User: What chemical problem does the DUF4315 family protein from bacteria pose for an antibody Fv?

Target sequence: MDTILKNYDDMRVMRMIKKELISCEANLEMLRKEYEEKDDQLLALGIKKEVTNRFVDEAEVGALTERLEALKKEILEIEEDKSKMASFNAYTRS

Starting Fv: VH: QVQLQESGPGLVKPSETLSLTCSISGVSDDFPEWSWIRQSPGKGLEWIGYILYSGSTKYNPSLKSRLTISVDTSKNQFSLKITSVTAADTAVYYCASSDPSSLIPFIYWGQGTPVTVSS VL: EIVLTQSPATLSVSPGGRASLSCRASQSIDDVLSWYQQKPGQAPRLVIYGASFRATDISPRFSGSRSGTDFNLTISRMQSGDFAVYFCQQDDDYPYTFGQGTKLEIK

Here is the predicted structure of the unmutated complex.
């Protein structure tokens, strides 16, 4: 058996992919919101440090930076998966 | 920006064939779903069928025996034919397509073309 | 074939008010439902997809929700451009089907 999907009816596969695409959109919305929130927090720390010349918690800066990079990566992976599923579903229905 | 434009005769005699063309322009994905949809006061919005770039079709069972949808990929056009038309086929006809990246049907619409079936 | 039943057929709302439109599916369609706005002489315009996601350039005054097979479109702080006919549409199974529409008019 070369692939799992050959054991499933094409209609069932296409309907499941539609549901997965909707789920991807929900996940992207959540992740993009977190990215914006964390990015604002990092900006606020940058202003505190570099404009008002006050001490900032460098561990917090590092954690925010690391989280933002992880979020960007996860968003890109979901966007790629979304694109692949959309193309597969359209092509398979032929 | 995908744009769709319907064209064809606005008046068709009963028992003859209704024939429409949709021209597609703008940035397009490899595999959109291209649909015909019609709207009449009596039946509201009714999905007629779709065609994929491959030429594969799906038809509304209520019209299936009278329908042909075809595509000319060299011209980025797809067409609708309904044979043996009656007054019940009088409607505004729309072409529409999905967003290629998400399979959300009917995000792009033509402006619609009215077709009257009358002697 | 999946029947989408919209209610009410006509809804009168004062400008600045809140509208709630209902669409019920005859069987489970998960979240595979869209809402369209249509003004006289125009093609339908996508407002909501996936039951709850706003289409591009749609005001956050529009929101969609699902409870089982019951779907709602809510429009807050009604503006003149929001008075139109609204259709729900499913693409979970063939044939794709539309609701009969709800006309949203000035009270």
């Amino acid at each position: 058996m070369d692939t799992i999907l050959k054991n499933y009816d094409d209609m069932r596969v296409m309907r499941m992919i539609k549901k997965e695409l909707i789920s991807c959109e929900a996940n992207l919305e959540m992740l993009r919101k977190e990215y914006e929130e964390k990015d604002d927090q990092l900006l606020a720390l940058g202003i505190k440090k570099e404009v008002t010349n006050r001490f900032v918690d460098e561990a917090e800066v590092g954690a925010l930076t690391e989280r933002l990079e992880a979020l960007k990566k996860e968003i890109l992976e979901i966007e790629e998966d979304k694109s692949k599923m959309a193309s597969f579903n359209a092509y398979t229905r032929s | 920006q995908v744009q769709l434009q319907e064209s064809g005769p606005g008046l068709v005699k009963p028992s003859e064939t209704l024939s429409l063309t949709c021209s597609i322009s703008g940035v397009s994905d490899d595999f959109p779903e291209w649909s015909w949809i019609r709207q009449s006061p009596g039946k509201g919005l009714e999905w007629i069928g779709y065609i994929l770039y491959s030429g594969s079709t799906k038809y509304n069972p209520s019209l299936k025996s009278r329908l042909t949808i075809s595509v000319d990929t060299s011209k980025n056009q797809f067409s609708l034919k309904i044979t043996s038309v009656t007054a019940a086929d009088t409607a505004v006809y729309y072409c529409a397509s999905s967003d290629p990246s998400s399979l959300i049907p009917f995000i792009y619409w033509g402006q619609g073309t009215p077709v009257t079936v009358s002697s | 074939e999946i029947v989408l039943t919209q209610s009410p057929a006509t809804l009168s709302v004062s400008p600045g008010g809140r509208a709630s439109l209902s669409c019920r599916a005859s069987q489970s369609i998960d979240d595979v439902l869209s809402w369209y706005q249509q003004k006289p002489g125009q093609a339908p315009r996508l407002v909501i997809y996936g039951a709850s996601f706003r289409a591009t350039d749609i005001s956050p005054r529009f929101s969609g929700s699902r409870s089982g097979t019951d779907f709602n479109l809510t429009i807050s702080r009604m503006q003149s451009g929001d008075f139109a006919v609204y259709f729900c549409q499913q693409d979970d199974d063939y044939p794709y089907t539309f609701g009969q529409g709800t006309k949203l008019e000035i009270k």

Model: The site is mostly helical and mixes charge with hydrophobic surface. A binder must accommodate basic Arg15, Lys18, Lys19 and Arg93, acidic Glu25 and Glu29, and nonpolar Met11, Leu21 and Ile22. All structures and binding effects here are computed, not measured, and may be mistaken.

H: and L: mark the binder's heavy and light chains, each numbered sequentially; unprefixed residues are the target's. Each design is compared with the parent, the best so far.

User: Does H:P100D impair binding?

Model: No, it is predicted to improve binding and becomes the parent. In CDR-H3, proline and aspartate alike only graze Ala86, while L:Tyr49 loses its hydrogen bond to Glu25. These contacts don't explain the gain, though removing proline may free the loop's backbone.

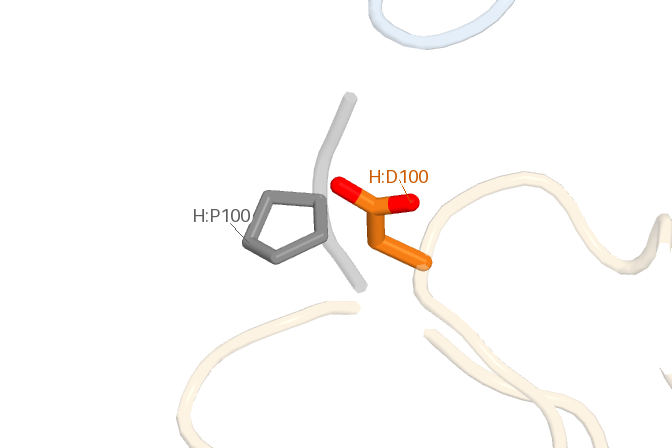
H:P100D, old side chain gray and new orange, with no target residue (otherwise blue) near enough to draw. In every panel, a dashed line is a polar contact in that particular model; a bond that most other predictions lack is treated as absent in the text.

User: Would you expect L:D31V to loosen the hold?

Model: Yes, the modelled hold loosens, so the parent stays. Either residue rests against Ile22 from CDR-L1, and H:Glu33 and H:Ser54 even gain contact with Arg93 and Ser94. Losing an acid near the target's basic patch may be the cost.

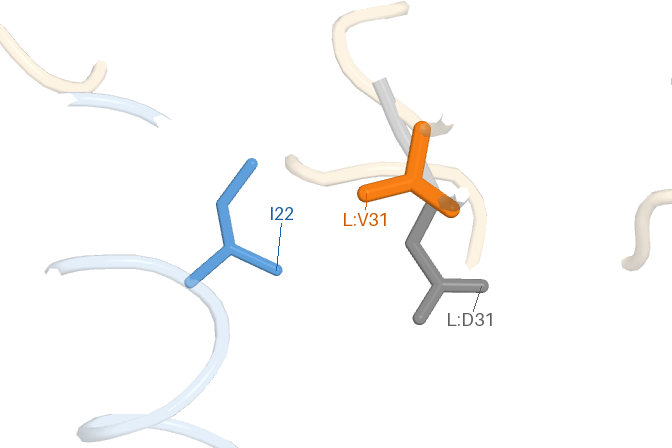
L:D31V beside target Ile22.

User: Verdict on H:S102G/L:V32F/L:F53L?

Model: Beneficial, by prediction, and all three are carried forward. In CDR-L1, L:Val32 touches only Ile22, whereas phenylalanine spans Arg15, Lys18, Lys19 and Ile22, plausibly using the long hydrocarbon stems of the basic residues. In CDR-L2, L:Leu53 keeps Glu25 and Ala26 and trades Glu29 for Ile22, while L:Arg54 pairs with Glu29. H:Gly102 gives up serine's hydrogen bond to Arg93, and L:Asp30 switches from Lys19 to Arg15. No single replacement can be credited.

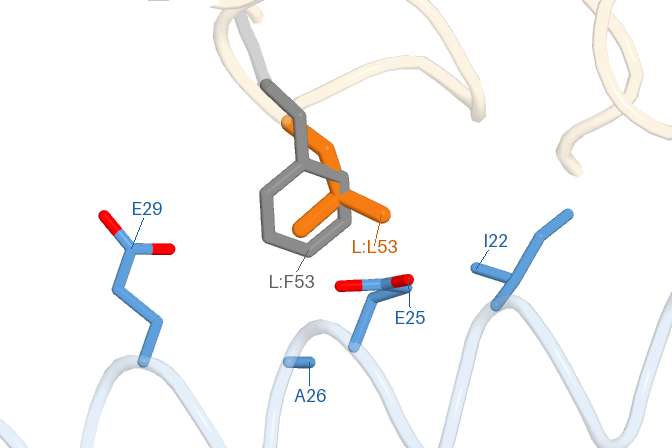
L:F53L with target Ile22, Glu25, Ala26 and Glu29.

User: Does H:L103S/L:F32L/L:D92S confer improved recognition?

Model: No; predicted recognition is about the same, and the parent stays. H:Ser103 meets Leu21 in place of Lys18 and Ile22, L:Leu32 reaches only Arg15 and Lys18, and L:Ser92 exchanges a salt bridge with Arg15 for a backbone hydrogen bond. New contacts from H:Ser101 to Leu21, L:Tyr49 to Glu25 and L:Tyr94 to Met14 may compensate.

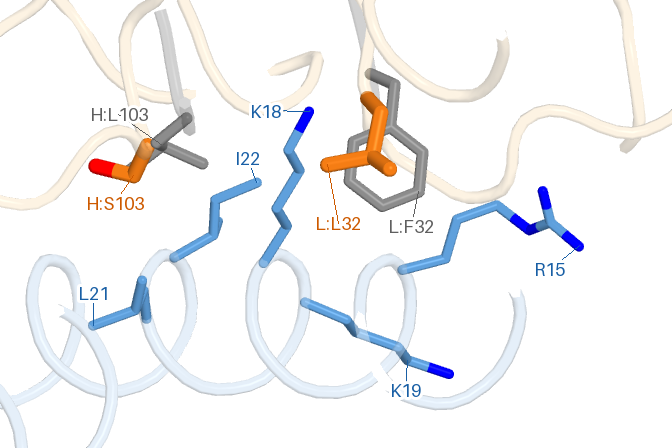
L:F32L and H:L103S with target Arg15, Lys18, Lys19, Leu21 and Ile22.

User: Tighter or looser after H:S56Q/H:L103K/L:D31V?

Model: Far looser in the prediction, with no reliable placement of the binder, so it is dropped. In the parent, H:Ser56 has no lasting contact, L:Asp31 brushes Ile22, and H:Leu103 lies against Lys18 and Ile22. Lysine there could repel Lys18, but the valine, already unfavorable alone, may share the blame.

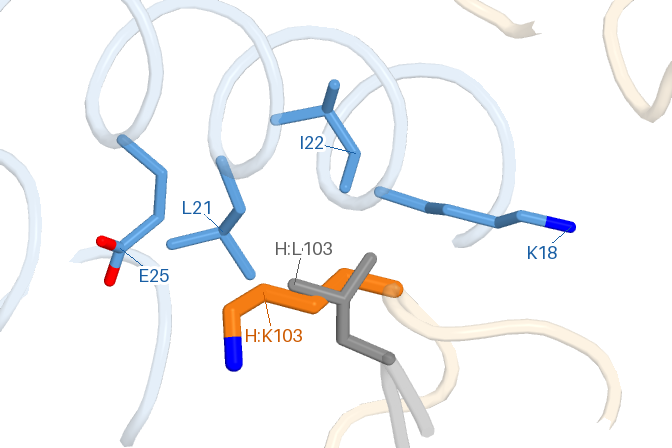
H:L103K with target Lys18, Leu21, Ile22 and Glu25.

User: Say whether H:E33Y/H:D100V/L:Y49R hurts or helps.

Model: It hurts predicted binding badly and is discarded; the complex cannot be modelled with confidence. The parent's H:Glu33 forms a salt bridge with Arg93, and H:Asp100 skims Ala86, Ala90 and Arg93. Removing both acids may leave that arginine poorly matched. Framework L:Tyr49, lightly touching Glu25, changes too, so the cause is unresolved.

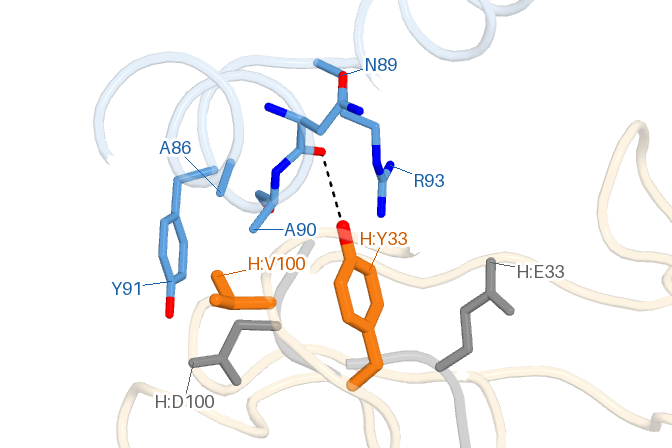
H:D100V and H:E33Y with target Ala86, Asn89, Ala90, Tyr91 and Arg93.

User: Does H:D29I impair binding?

Model: No; predicted binding is left intact, and the parent stays. Neither residue at this CDR-H1 position keeps contact with the target. L:Asp91 loses its backbone hydrogen bond to Lys18 at no evident cost.

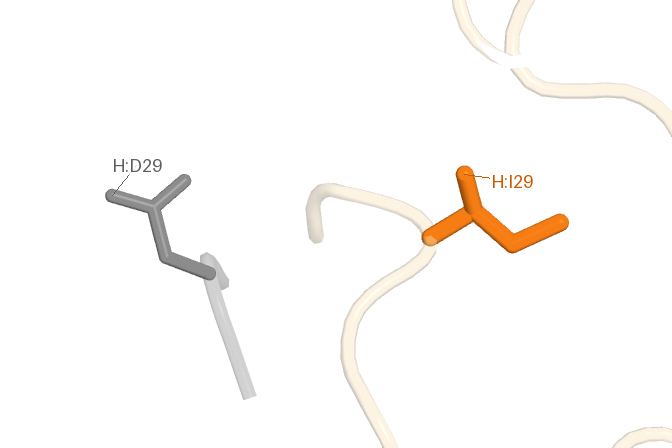
H:D29I, with the old binder laid onto the new pose and no target residue near enough to draw.

User: Would you expect H:S54A/L:L53Y/L:Y94I to loosen the hold?

Model: Yes, it loosens in the model and is not kept. The binder shifts. H:Ala54 leaves Ser94 and only brushes Ala90, L:Tyr53 keeps Ala26 but loses Ile22 and Glu25, and L:Ile94 still meets Met11. The L:Arg54 salt bridge to Glu29 disappears, though L:Tyr96 gains a hydrogen bond to Lys18. Tyrosine may fit less well than leucine, but its effect isn't isolated.

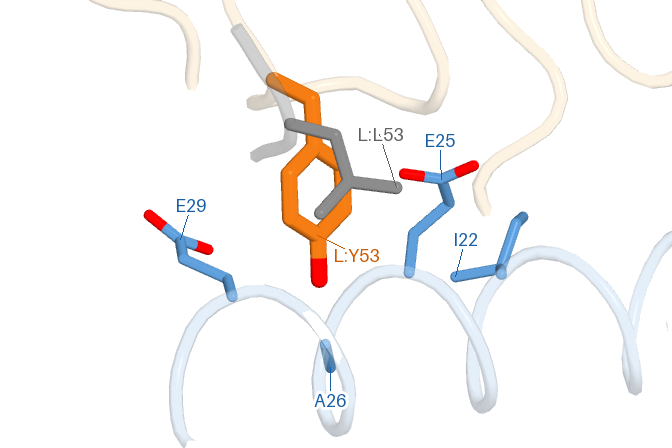
L:L53Y with target Ile22, Glu25, Ala26 and Glu29.

User: Verdict on H:F31V/L:D30Y/L:F32W?

Model: Strongly detrimental as computed, with no trustworthy complex, so the parent stays. Tyrosine cannot reproduce the L:Asp30 salt bridge to Arg15, and H:Phe31 had only a light touch on Ala90 and Arg93 to lose. Tryptophan beside a new tyrosine may overcrowd the surface that L:Phe32 covers.

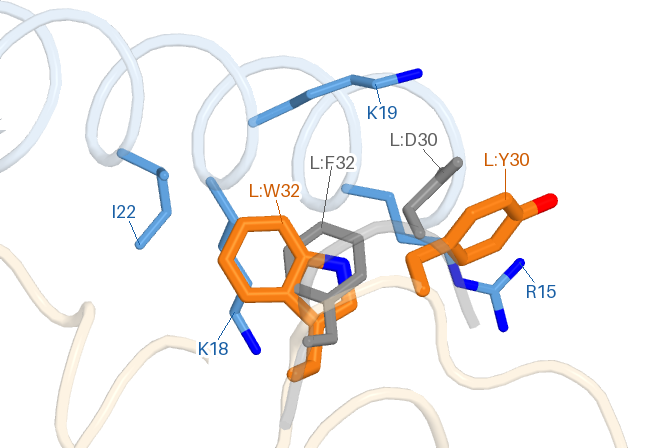
L:F32W and L:D30Y with target Arg15, Lys18, Lys19 and Ile22.

User: Does H:F31L/H:S56R/L:D31E confer improved recognition?

Model: No; modelled recognition is essentially unaffected, and it isn't adopted. H:Leu31 drifts off Ala90 and Arg93, while H:Arg56 reaches Ser94 with a hydrogen bond. L:Glu31 keeps the negative charge and sits more firmly against Ile22, and L:Asp30 gains a salt bridge to Lys19. The added contacts bring no net advantage.

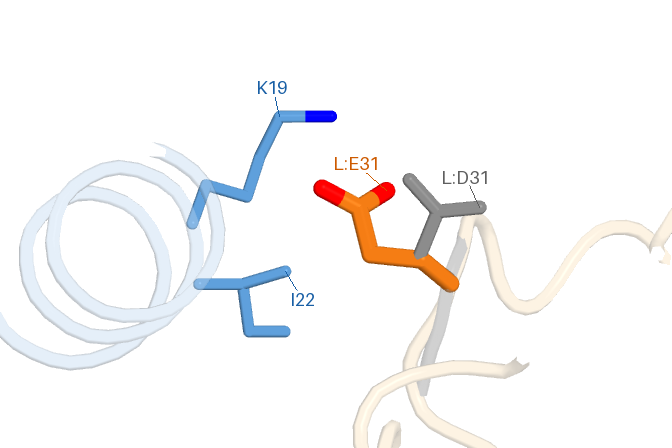
L:D31E with target Lys19 and Ile22.

User: Tighter or looser after H:S56A/H:S101E/H:G102D?

Model: Neither, really, in the prediction, so the parent stays. H:Asp102 forms a salt bridge with Arg93. H:Glu101 forms one with Lys82, but loses the backbone hydrogen bond to Arg93 and approaches like-charged Glu25. H:Ala56 stays out of contact, H:Leu103 trades Lys18 for Glu25, and L:Tyr94 leaves Met11. Gains and losses may cancel.

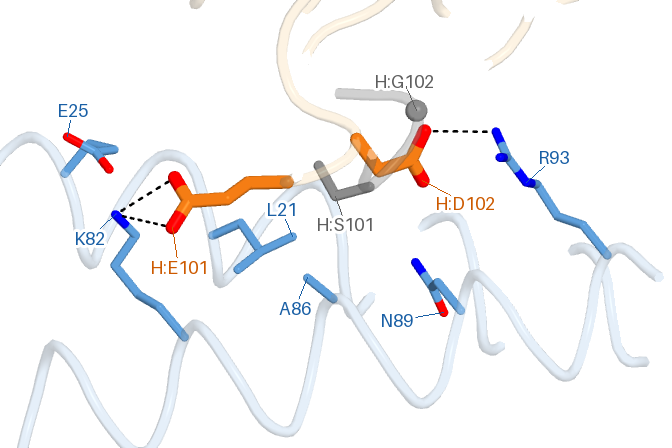
H:S101E and H:G102D with target Leu21, Glu25, Lys82, Ala86, Asn89 and Arg93.

User: Say whether H:L52Y hurts or helps.

Model: Neither, as modelled, and it isn't kept. This CDR-H2 tyrosine lies against Arg93 as leucine does and adds a hydrogen bond to the backbone of Ala90. That bond may only repay the cost of taking the hydroxyl out of water.

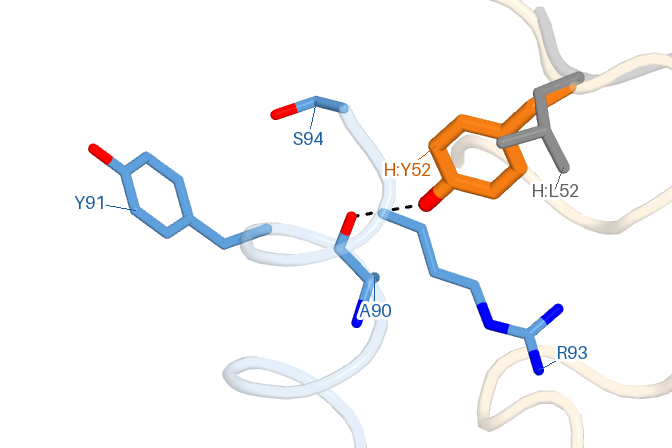
H:L52Y with target Ala90, Tyr91, Arg93 and Ser94.

User: Does H:G102N/L:D30S impair binding?

Model: No; computed binding holds about level, and the parent stays. H:Asn102 brushes Lys18 but no longer Arg93, and L:Tyr94 leaves Met11. L:Ser30 gives up the Arg15 salt bridge and merely grazes Arg15 and Lys19, which suggests that this ion pair is dispensable here.

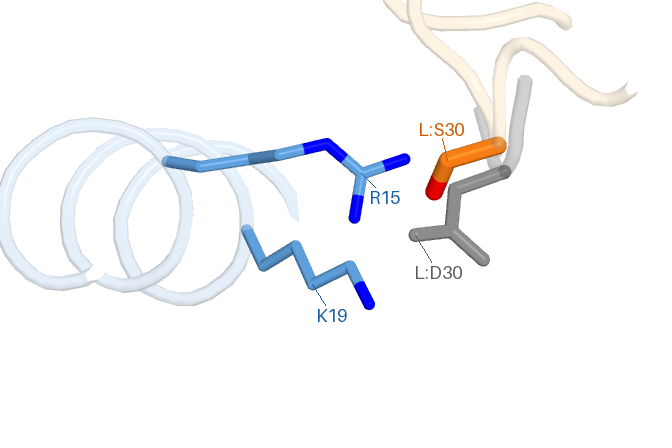
L:D30S with target Arg15 and Lys19.

User: Would you expect H:P32G/H:L52Y to loosen the hold?

Model: No, the predicted hold tightens, making this the parent. H:Gly32 grazes Arg93 like the proline before it, and H:Tyr52 takes leucine's place against that arginine. L:Asp30 gains a salt bridge to Lys19 and L:Asp31 settles against Ile22, while L:Asp91 loses its backbone bond to Lys18. Since tyrosine alone is neutral, glycine appears to matter, by itself or in combination, perhaps by letting CDR-H1 relax.

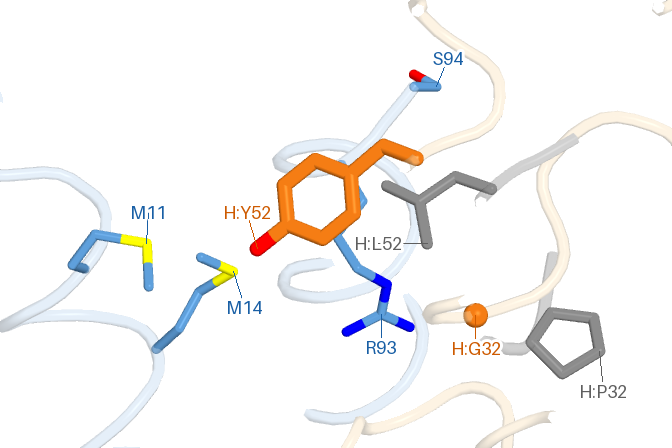
H:L52Y and H:P32G with target Met11, Met14, Arg93 and Ser94.

User: Verdict on H:S54G/L:Y49R/L:D91K?

Model: Severely detrimental in the prediction, which yields no dependable arrangement, so it is dropped. Glycine removes the H:Ser54 side chain, where the parent touches Ser94 and hydrogen-bonds to the Arg93 backbone. L:Lys91 puts a positive charge where aspartate pairs with Lys18, inviting repulsion. L:Y49R, near Glu25, again appears in a large loss but is never tested alone.

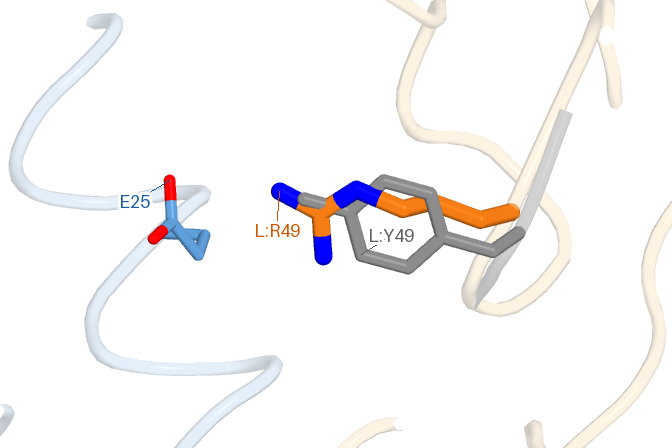
L:Y49R beside target Glu25.

User: Does L:I29V confer improved recognition?

Model: Yes, predicted recognition improves, and valine is kept. Neither residue has a stable contact with the target. H:Tyr53 gains Ser94, while L:Asp31 leaves Ile22 and L:Asp91 loses its Lys18 salt bridge. The contacts don't account for the gain; a smaller side chain may subtly reseat CDR-L1.

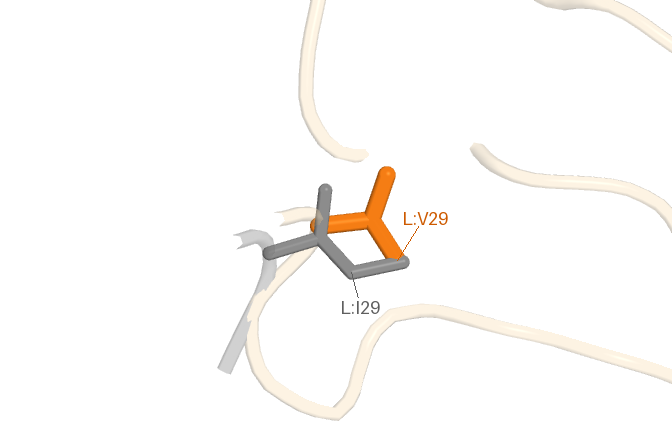
L:I29V, with no target residue near enough to draw.

User: Which design is best overall, and what does this target want?

Model: That last one, carrying H:P32G/H:L52Y/H:P100D/H:S102G/L:I29V/L:V32F/L:F53L. It is predicted to bind far better than the starting Fv, with moderate confidence in its interface.

Final Fv: VH: QVQLQESGPGLVKPSETLSLTCSISGVSDDFGEWSWIRQSPGKGLEWIGYIYYSGSTKYNPSLKSRLTISVDTSKNQFSLKITSVTAADTAVYYCASSDDSGLIPFIYWGQGTPVTVSS VL: EIVLTQSPATLSVSPGGRASLSCRASQSVDDFLSWYQQKPGQAPRLVIYGASLRATDISPRFSGSRSGTDFNLTISRMQSGDFAVYFCQQDDDYPYTFGQGTKLEIK

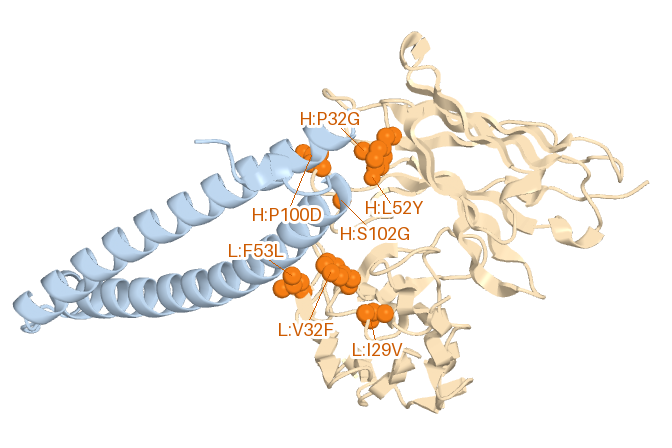
The whole final complex, target pale blue and binder pale orange, with side chains that differ from the start as orange spheres.

The predictions favor hydrophobic cover around Ile22, edged by complementary charges. L:Phe32 spans Arg15, Lys18, Lys19 and Ile22, flanked by H:Leu103 and L:Leu53, while L:Tyr94 meets Met11. Acidic L:Asp30 and L:Asp92 face the basic patch, and L:Arg54 pairs with Glu29. Serine is tolerated at L:30, L:92 and H:103 in the combinations tried.

Around Arg93 and Ser94, they favor aromatic contact from H:Phe31, H:Tyr52 and H:Tyr53, with backbone-mediated hydrogen bonds from H:Phe31, H:Ser54 and H:Asp100. Replacing the prolines at H:32 and H:100 and shortening L:29 accompany gains with little direct contact.

They disfavor valine at L:31 and, on evidence only from combined replacements, lysine facing Lys18, arginine at L:49, larger aromatics at L:30, L:32 and L:53, and removing both acids near Arg93. An extra salt bridge or hydrogen bond is not enough on its own to improve predicted binding.